# An antibody Fv on the helix and strand of SRP19

The surface that the starting antibody covered on the signal recognition particle 19 kDa protein (SRP19) of Thermoprotei comprised a charged helix, a neighbouring hydrophobic strand and the polar loops around them. All structures and binding outcomes described here were computed, not measured.

Target sequence: MRNTQQRKIIIWPVYFDSRYPRKGGRRAPLSFSVENPSLDLIAKAARASGLKIIIDENSKHPKTWFDSKGRIIVYTDLKKSEVIKRIGRELRNICRKERKK

Starting Fv: VH: DVQLQESGPSLVKPSQTLSLTCSVTGDSIRNKQWSWIRKFPGNRLEYMGYVSSKGNTFYNPSLKSRISITRDTSKNQYYLDLNSVTTEDTATYYCANGNGYYWGQGTLVTVSA VL: DIVLTQSPATLSVTPGNSVSLSCRASQSVYDILHWYQQKSHESPRLLIKFATTLGSGIPSRFSGSGSGTDFTLSINSVETEDFGMYFCQQLLTLLDTFGGGTKLEIK

In silico complex, binder last:
Amino acid sequence: MRNTQQRKIIIWPVYFDSRYPRKGGRRAPLSFSVENPSLDLIAKAARASGLKIIIDENSKHPKTWFDSKGRIIVYTDLKKSEVIKRIGRELRNICRKERKK
Amino acid sequence: DVQLQESGPSLVKPSQTLSLTCSVTGDSIRNKQWSWIRKFPGNRLEYMGYVSSKGNTFYNPSLKSRISITRDTSKNQYYLDLNSVTTEDTATYYCANGNGYYWGQGTLVTVSA
Amino acid sequence: DIVLTQSPATLSVTPGNSVSLSCRASQSVYDILHWYQQKSHESPRLLIKFATTLGSGIPSRFSGSGSGTDFTLSINSVETEDFGMYFCQQLLTLLDTFGGGTKLEIK
Repeated sequence: MRNTQQRKIIIWPVYFDSRYPRKGGRRAPLSFSVENPSLDLIAKAARASGLKIIIDENSKHPKTWFDSKGRIIVYTDLKKSEVIKRIGRELRNICRKERKK
Repeated sequence: DVQLQESGPSLVKPSQTLSLTCSVTGDSIRNKQWSWIRKFPGNRLEYMGYVSSKGNTFYNPSLKSRISITRDTSKNQYYLDLNSVTTEDTATYYCANGNGYYWGQGTLVTVSA
Repeated sequence: DIVLTQSPATLSVTPGNSVSLSCRASQSVYDILHWYQQKSHESPRLLIKFATTLGSGIPSRFSGSGSGTDFTLSINSVETEDFGMYFCQQLLTLLDTFGGGTKLEIK
């Protein structure tokens, strides 16, 4: 009988923001990062990877509060590093598609 | 390449448990999330819930005490149990992957005395 | 729950003409909305993902537009195989919700 609950993993847009060094809040490698990613872009990437999420528009990251975009809450059993990797892959796929001119 | 297929009985008596299987081919159910959705007569769709990569679940609050979603990764299958059914549970039941890209063909379950 | 209202409930069209189907959300879902086609006794077929992106293998006569609360599925030059049910789905929250559907039928 299962009675465990899924973990909540906080994902901030700055994790994927190529404008910031890792000391400034970035958590994804630059190849999985874009300049100034919007909250809804991060949410789209998460849902594209099949992750269940909740958007929290009003929260501010402690290191980037002045550039506030909110956060997403990912409901998953995956490790945070794996979540970041999956979101980053989908983010890269979305941005490659949008960049074709 | 991912295919999902529902299986189970097409007729269930009131008060019994509706039990369905989703068989997944073309991908492993490990490390991914898998959903159940149903369509009532009259074309209303209802999201029932999902099972996560390690078997944890989220259920639609309207079904919370009656629903169970489980899996068996060795068979690459996941399951729906809906307890204490009534005729209002008559619907076509679908399994689907977490991003909604792949759905099973659906199986009609009729709840009737 | 986020309510998705589809209109019209039924849309009659002569093949070769173009149509637009509406899905309106009770609150913003950004662009986290899919469109599906479903024919009798078949599984839902993903047409449009994330409001505007064509699904894999879907003909280019299908397109999606909108964001926030108002979304449109357009079918340019309807073909006989396009008749059936069309549903929108929001995936913004843990509890996905669906529109009531639009039936596209031959005029």

Residues are numbered sequentially along each chain, not by an antibody scheme. Binder residues are marked heavy or light; unmarked residues are the target's. Each mutant was made from the best design so far, the working design, and compared with it.

## The heavy-chain loops and CDR-L1

Heavy G55Q replaced a CDR-H2 glycine that grazed Asp77. With this mutation, the binder likely ranked above the starting design. The glutamine found no lasting partner, but heavy Gln33 now lay against Leu51 and Lys52 and hydrogen-bonded to the Lys52 backbone, while heavy Tyr50 and heavy Asn56 lost packing on Gln6 and Asp77, respectively. The benefit seemed indirect, and the mutant became the working design.

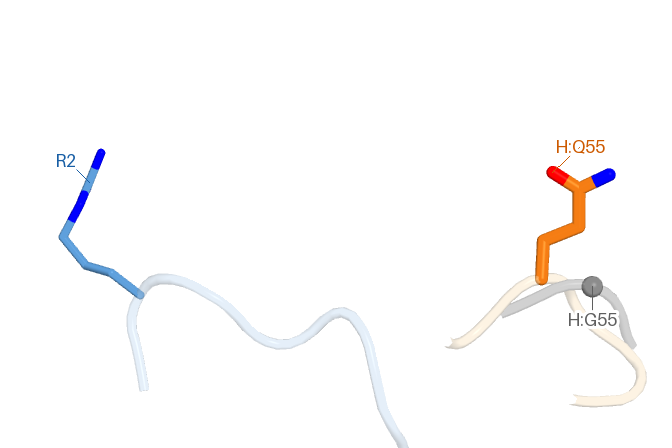
Heavy G55Q near Arg2, with the old side chain in gray, the new one in orange and target residues in blue. The close-ups each come from a single predicted structure, whose polar contacts are dashed; a bond that most other predictions lack is treated as absent in the text.

Heavy N99W altered a CDR-H3 asparagine that hydrogen-bonded to the backbone of Ala48. The mutant was probably a far worse binder. No reliable complex emerged, perhaps because an indole could neither fit beside the helix nor reproduce the amide's bond.

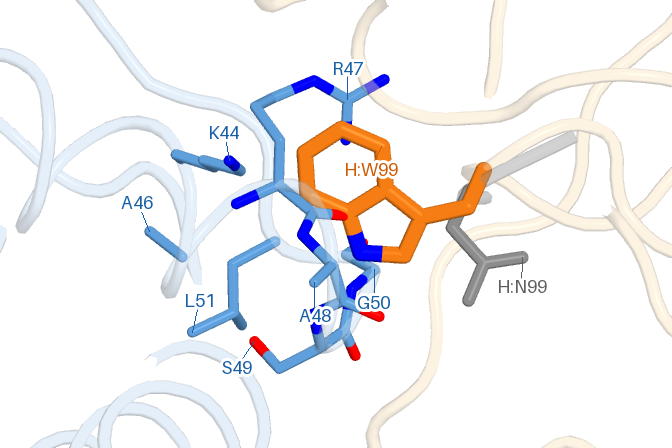
Heavy N99W overlaid on the earlier pose, beside Lys44 and the stretch from Ala46 to Leu51.

Heavy N56E/light D31P changed a CDR-H2 asparagine that brushed Gln6, Arg7 and Asp77, and a CDR-L1 aspartate salt-bridged to Lys44. Binding was predicted to be far worse than that of the working design. The binder could not be placed with confidence. A carboxylate near Asp77 or a proline constraining CDR-L1 could each have been responsible.

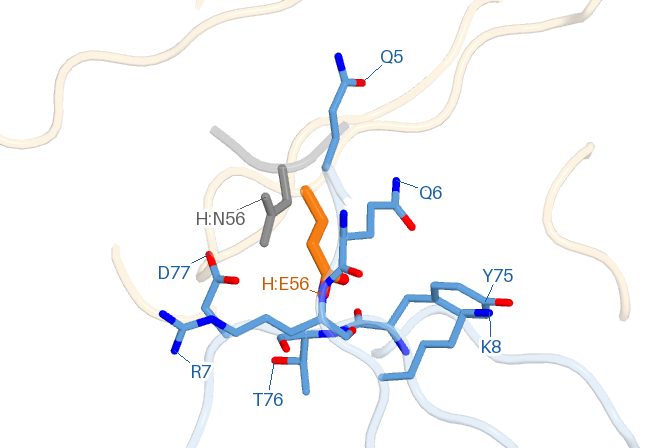
Heavy N56E overlaid on the earlier pose, with Gln6, Arg7, Tyr75 and Asp77 among its neighbours.

Heavy Y101A/light Y30F involved a CDR-H3 tyrosine at the edge of Ala48 and a CDR-L1 tyrosine that rested on Asp40 and Ile55 and hydrogen-bonded to Glu57. Binding was expected to fall sharply. Light Phe30 kept the packing but lacked the hydroxyl for Glu57. Heavy Ala101 made no stable contact, and heavy Asn99 lost its bond to Ala48. Either mutation may have mattered.

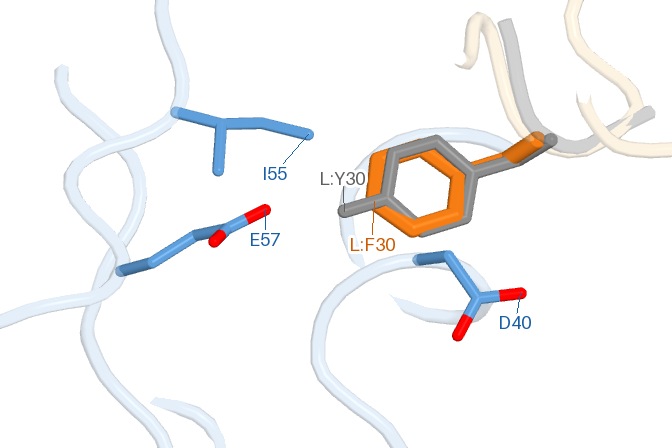
Light Y30F with Asp40, Ile55 and Glu57.

## Around Arg47 and Ile55

Heavy G98L/light L92F replaced a CDR-H3 glycine whose backbone bonded to Arg47 and a CDR-L3 leucine lying on Ile55. The pair left the predicted hold on the target much looser. No dependable pose was found; both mutations added bulk, so crowding at either site was plausible.

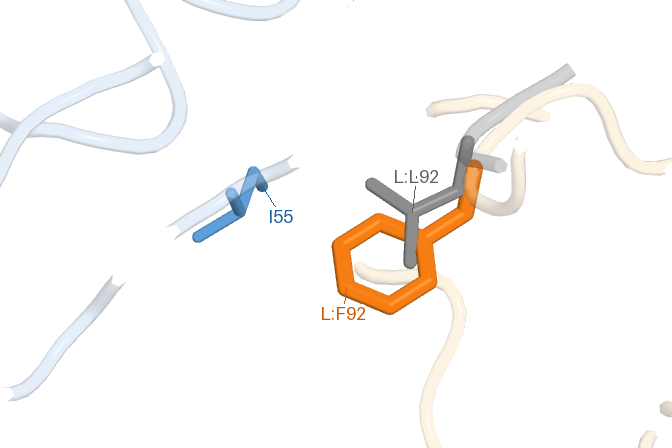
Light L92F overlaid on the earlier pose beside Ile55.

Heavy N31G/light L92S changed that same leucine and a CDR-H1 asparagine that packed against Leu78 and bonded to Arg86 through its backbone. The resulting binder likely ranked above the working design. Heavy Gly31 kept the backbone bond, light Ser92 only skimmed Ile53 and Ile55, and light Asp31 and light Ile32 lost packing on Lys44. These contacts did not explain the gain, and both mutations were carried forward without separate credit.

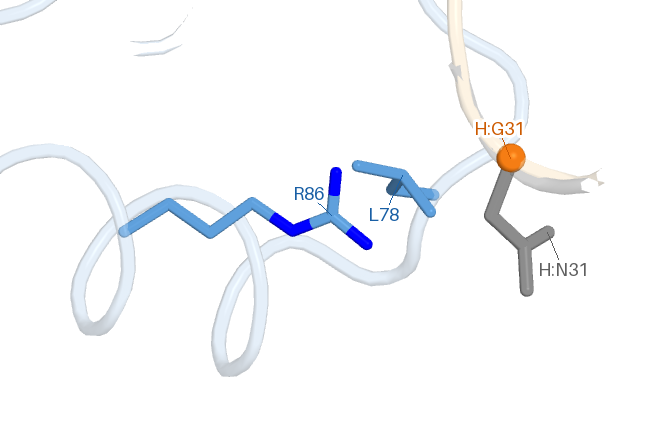
Heavy N31G with Leu78 and Arg86.

Heavy N99D/light L91M altered the asparagine bonded to Ala48 and a CDR-L3 leucine that held Arg47 by packing and a backbone hydrogen bond. This was probably a much poorer binder. Light Met91 preserved the leucine's contacts, but heavy Asp99 lost the Ala48 bond, and heavy Gly98, Tyr47 and Gln33 lost interactions with Arg47, Lys52 and Leu51, respectively. Aspartate cannot donate to a backbone carbonyl as asparagine can, a likely cause given the tryptophan result, though the methionine was not excluded.

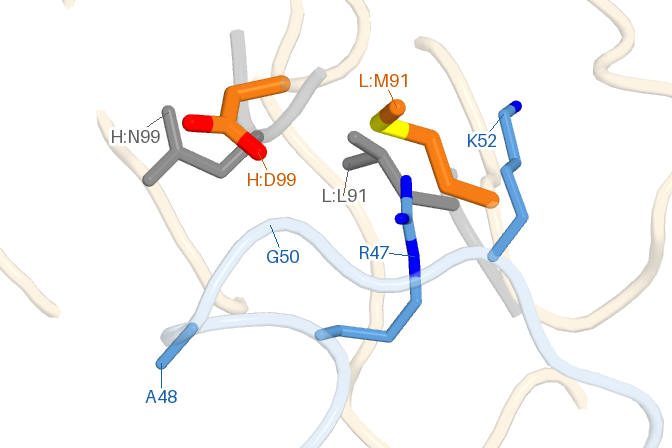
Heavy N99D/light L91M with Arg47, Ala48, Gly50 and Lys52.

Light S92F/T93S changed adjacent CDR-L3 residues, both just reaching Ile53 and the serine also Ile55. Predicted binding was far below that of the working design. No credible pose resulted. Both mutants carrying light Phe92 had behaved this way, suggesting little room for a ring there, although neither isolated it.

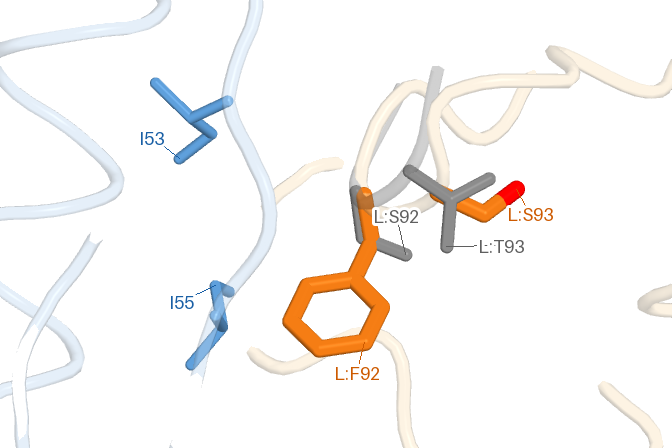
Light S92F/T93S overlaid on the earlier pose beside Ile53 and Ile55.

## The flanking loops and the strand

Heavy G31N/S52Y restored the asparagine at the backbone contact with Arg86 and replaced a CDR-H2 serine in marginal contact with Asp77. Binding was expected to decrease. Heavy Asn31 regained Leu78, while heavy Tyr52 hydrogen-bonded to Thr76 and leaned on Thr76 and Asp77. The added contacts did not account for the decline, which could have come from either mutation.

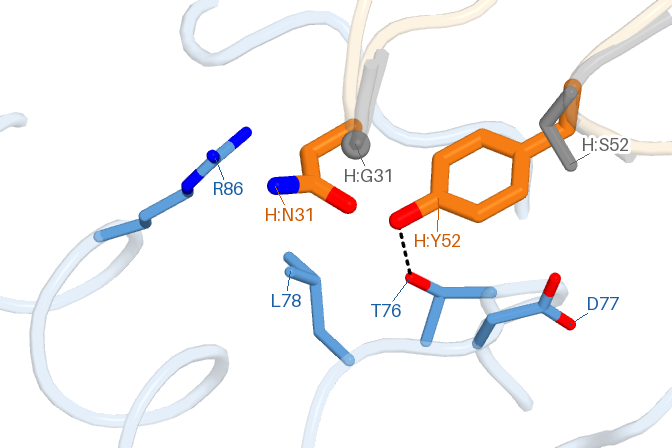
Heavy G31N/S52Y with Thr76, Asp77, Leu78 and Arg86.

Light Y30E replaced the tyrosine spanning Asp40, Ile55 and Glu57. It left the modelled grip far looser. The binder adopted a different pose, with the glutamate salt-bridged to Lys8. The original site, flanked by acidic side chains, probably repelled another carboxylate.

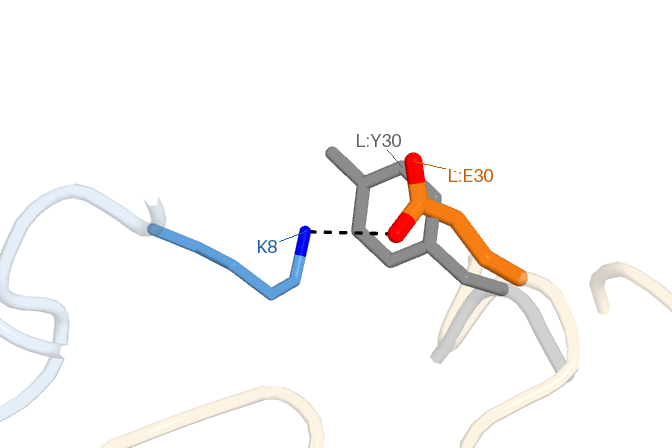
Light Y30E with Lys8, the earlier binder overlaid on the new pose.

Light L94Y changed a CDR-L3 leucine nestled against Lys52, Ile54 and Tyr75. With tyrosine there, the binder likely ranked far below the working design. The new residue hydrogen-bonded to Lys52 and packed along Lys52, Ile53 and Ile54, but no longer against Tyr75. Heavy Tyr47 lost its bond to Lys52, and heavy Asn56 its packing on Gln6. The larger ring apparently disturbed a site shared by both chains.

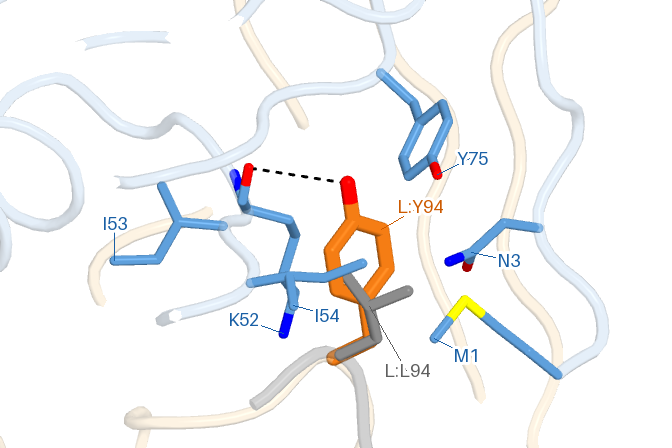
Light L94Y with Met1, Asn3, Lys52, Ile53, Ile54 and Tyr75.

Heavy T57S/light Y30K altered a CDR-H2 threonine whose backbone bonded to Gln6, along with the tyrosine bonded to Glu57. The mutant was probably a worse binder. Heavy Ser57 kept its bond, and light Lys30 retained the packing while forming salt bridges to Asp40 and Glu57. Exposed salt bridges may have been poor compensation for a rigid, hydrogen-bonding ring, though the serine could also have contributed.

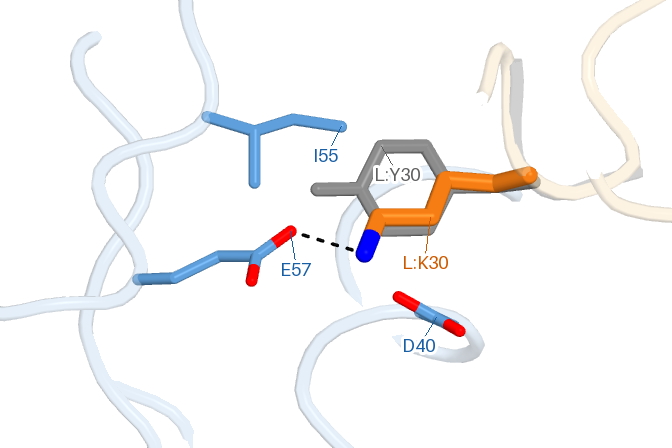
Light Y30K with Asp40, Ile55 and Glu57.

Heavy F58G/light L91I replaced a CDR-H2 phenylalanine that glanced off Asn3, Thr4 and Gln6, and the leucine on Arg47. Binding was computed to be worse than that of the working design. Heavy Gly58 only grazed Gln6, while light Ile91 maintained the Arg47 contacts. A more flexible CDR-H2 or a subtly poorer fit of the isoleucine might have been the cause.

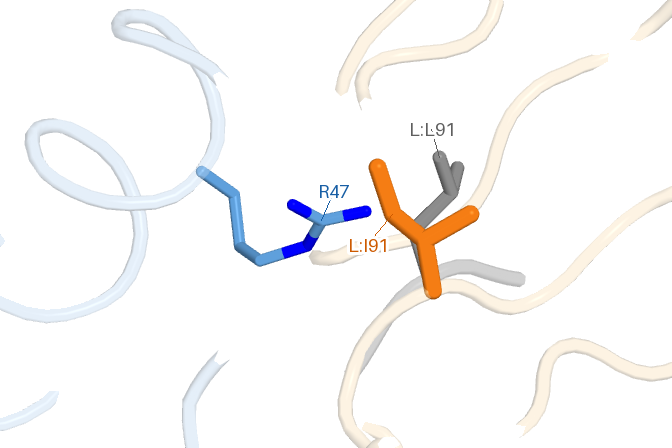
Light L91I with Arg47.

## The helix face and Lys52

Light F50Q changed the CDR-L2 ring that covered Lys44, Arg47 and Ala48. Binding was expected to drop steeply. The glutamine packed against Lys44 alone and bonded to its backbone, and heavy Asn56 gained a bond to the Tyr75 backbone. These polar contacts apparently could not replace a flat ring lying over the alanine and the long basic side chains.

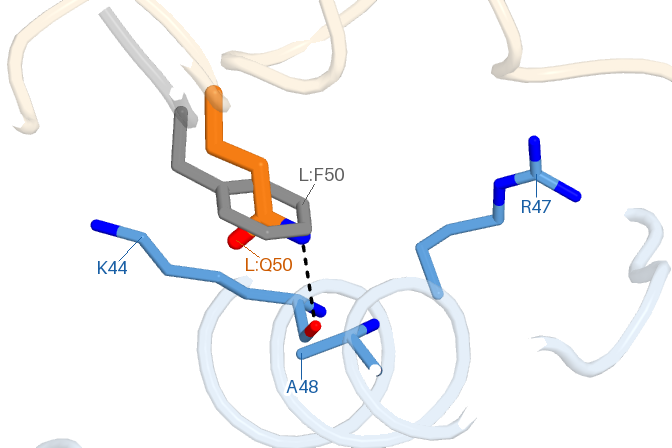
Light F50Q with Lys44, Arg47 and Ala48.

Heavy Y50R/Y101F altered a CDR-H2 tyrosine that bonded to Gln6 and lay against Lys52, and the tyrosine bordering Ala48. The predicted hold became much weaker. No convincing complex was obtained. Repulsion between the arginine and Lys52 was plausible, but both mutants lacking heavy Tyr101 had fared very poorly, so that change remained suspect too.

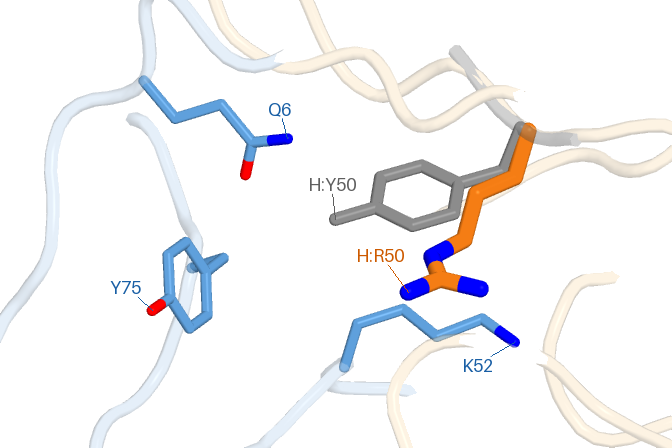
Heavy Y50R overlaid on the earlier pose with Gln6, Lys52 and Tyr75.

Heavy Q33E replaced a CDR-H1 glutamine that packed against Leu51 and Lys52 and bonded to the backbones of Lys52 and Tyr75. The binder likely ranked far below the working design. Its pose changed, the glutamate pairing with Arg47, touching Lys52 and bonding to the Ile53 backbone. Since the shapes were nearly identical, the lost amide donor or the new charge was the probable cause.

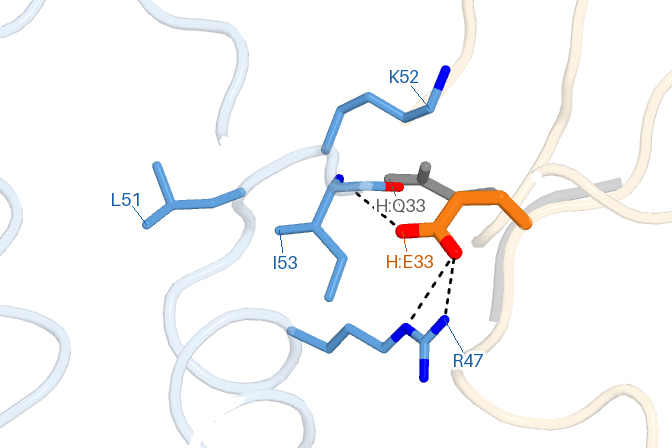
Heavy Q33E with Arg47, Leu51, Lys52 and Ile53, the earlier binder overlaid on the new pose.

## The N-terminal tail and the acidic end of the helix

Heavy Y59A truncated a CDR-H2 tyrosine that lay against Asn3 and bonded to it through the backbone. This was probably a neutral change and was not adopted. The backbone bond survived, suggesting that the ring's packing contributed little.

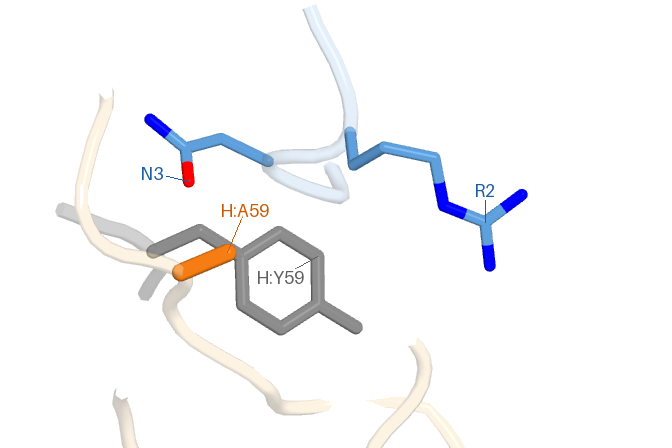
Heavy Y59A with Arg2 and Asn3.

Light D31S replaced the aspartate salt-bridged to Lys44, which in the starting design had also sat close to Asp40. Binding was predicted to be better than that of the working design. The serine hydrogen-bonded to Asp40 through side chain and backbone, light Ile32 regained Lys44, and heavy Phe58 settled against Asn3. Trading a like charge for a donor apparently outweighed the lost salt bridge; the earlier proline could have offered neither kind of bond. The mutation was kept.

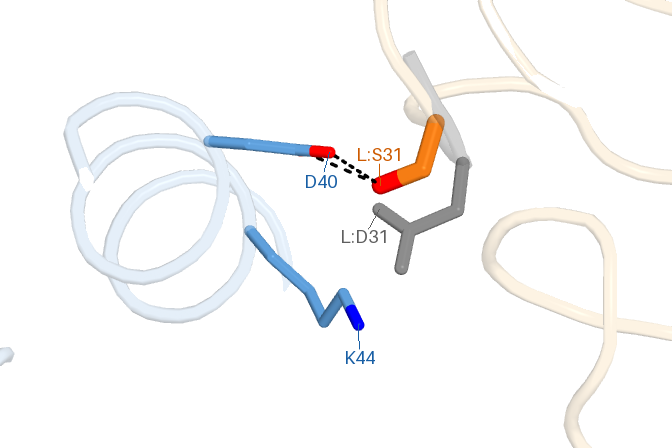
Light D31S with Asp40 and Lys44.

## What the surface asked of a binder

The best design carried heavy N31G/G55Q and light D31S/L92S. It was predicted to bind far better than the starting Fv, with a confidently modelled interface.

Final Fv: VH: DVQLQESGPSLVKPSQTLSLTCSVTGDSIRGKQWSWIRKFPGNRLEYMGYVSSKQNTFYNPSLKSRISITRDTSKNQYYLDLNSVTTEDTATYYCANGNGYYWGQGTLVTVSA VL: DIVLTQSPATLSVTPGNSVSLSCRASQSVYSILHWYQQKSHESPRLLIKFATTLGSGIPSRFSGSGSGTDFTLSINSVETEDFGMYFCQQLSTLLDTFGGGTKLEIK

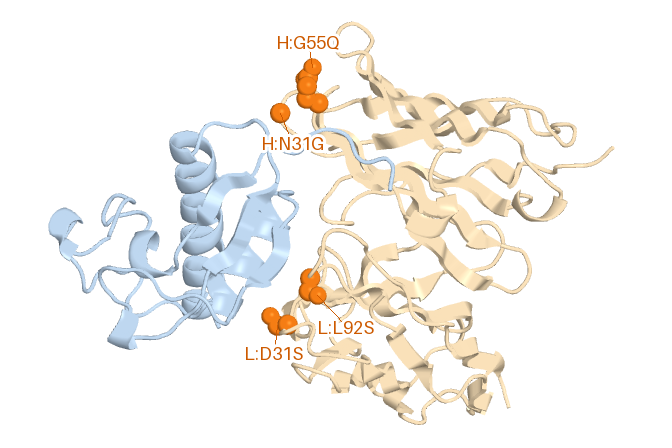
The final complex, with the target in pale blue, the binder in pale orange and side chains that differ from the start as orange spheres.

Along the helix, the predictions favored an aromatic ring at light 50 over Lys44, Arg47 and Ala48, and a small neutral donor at light 31 facing Asp40. Along the strand, they favored leucine at light 94 and tyrosine at light 30, which reached both Ile55 and Glu57. Neutral amides at heavy 33 and heavy 99 suited the target's exposed backbone.

Arg47 remained held by heavy Gly98 and light Leu91, and Lys52 by heavy Tyr47, heavy Tyr50 and light Asp96. Glutamine at heavy 55 was favored, apparently indirectly, and small residues at heavy 31 and light 92 were favored as a pair. The ring at heavy 59 seemed dispensable.

The predictions disfavored large rings at heavy 99 and light 94, and probably at light 92. They also disfavored carboxylates beside Asp40 and Glu57 or in place of the backbone-binding amides. New salt bridges alone did not raise predicted binding; close fit and well-placed hydrogen bonds appeared to matter more.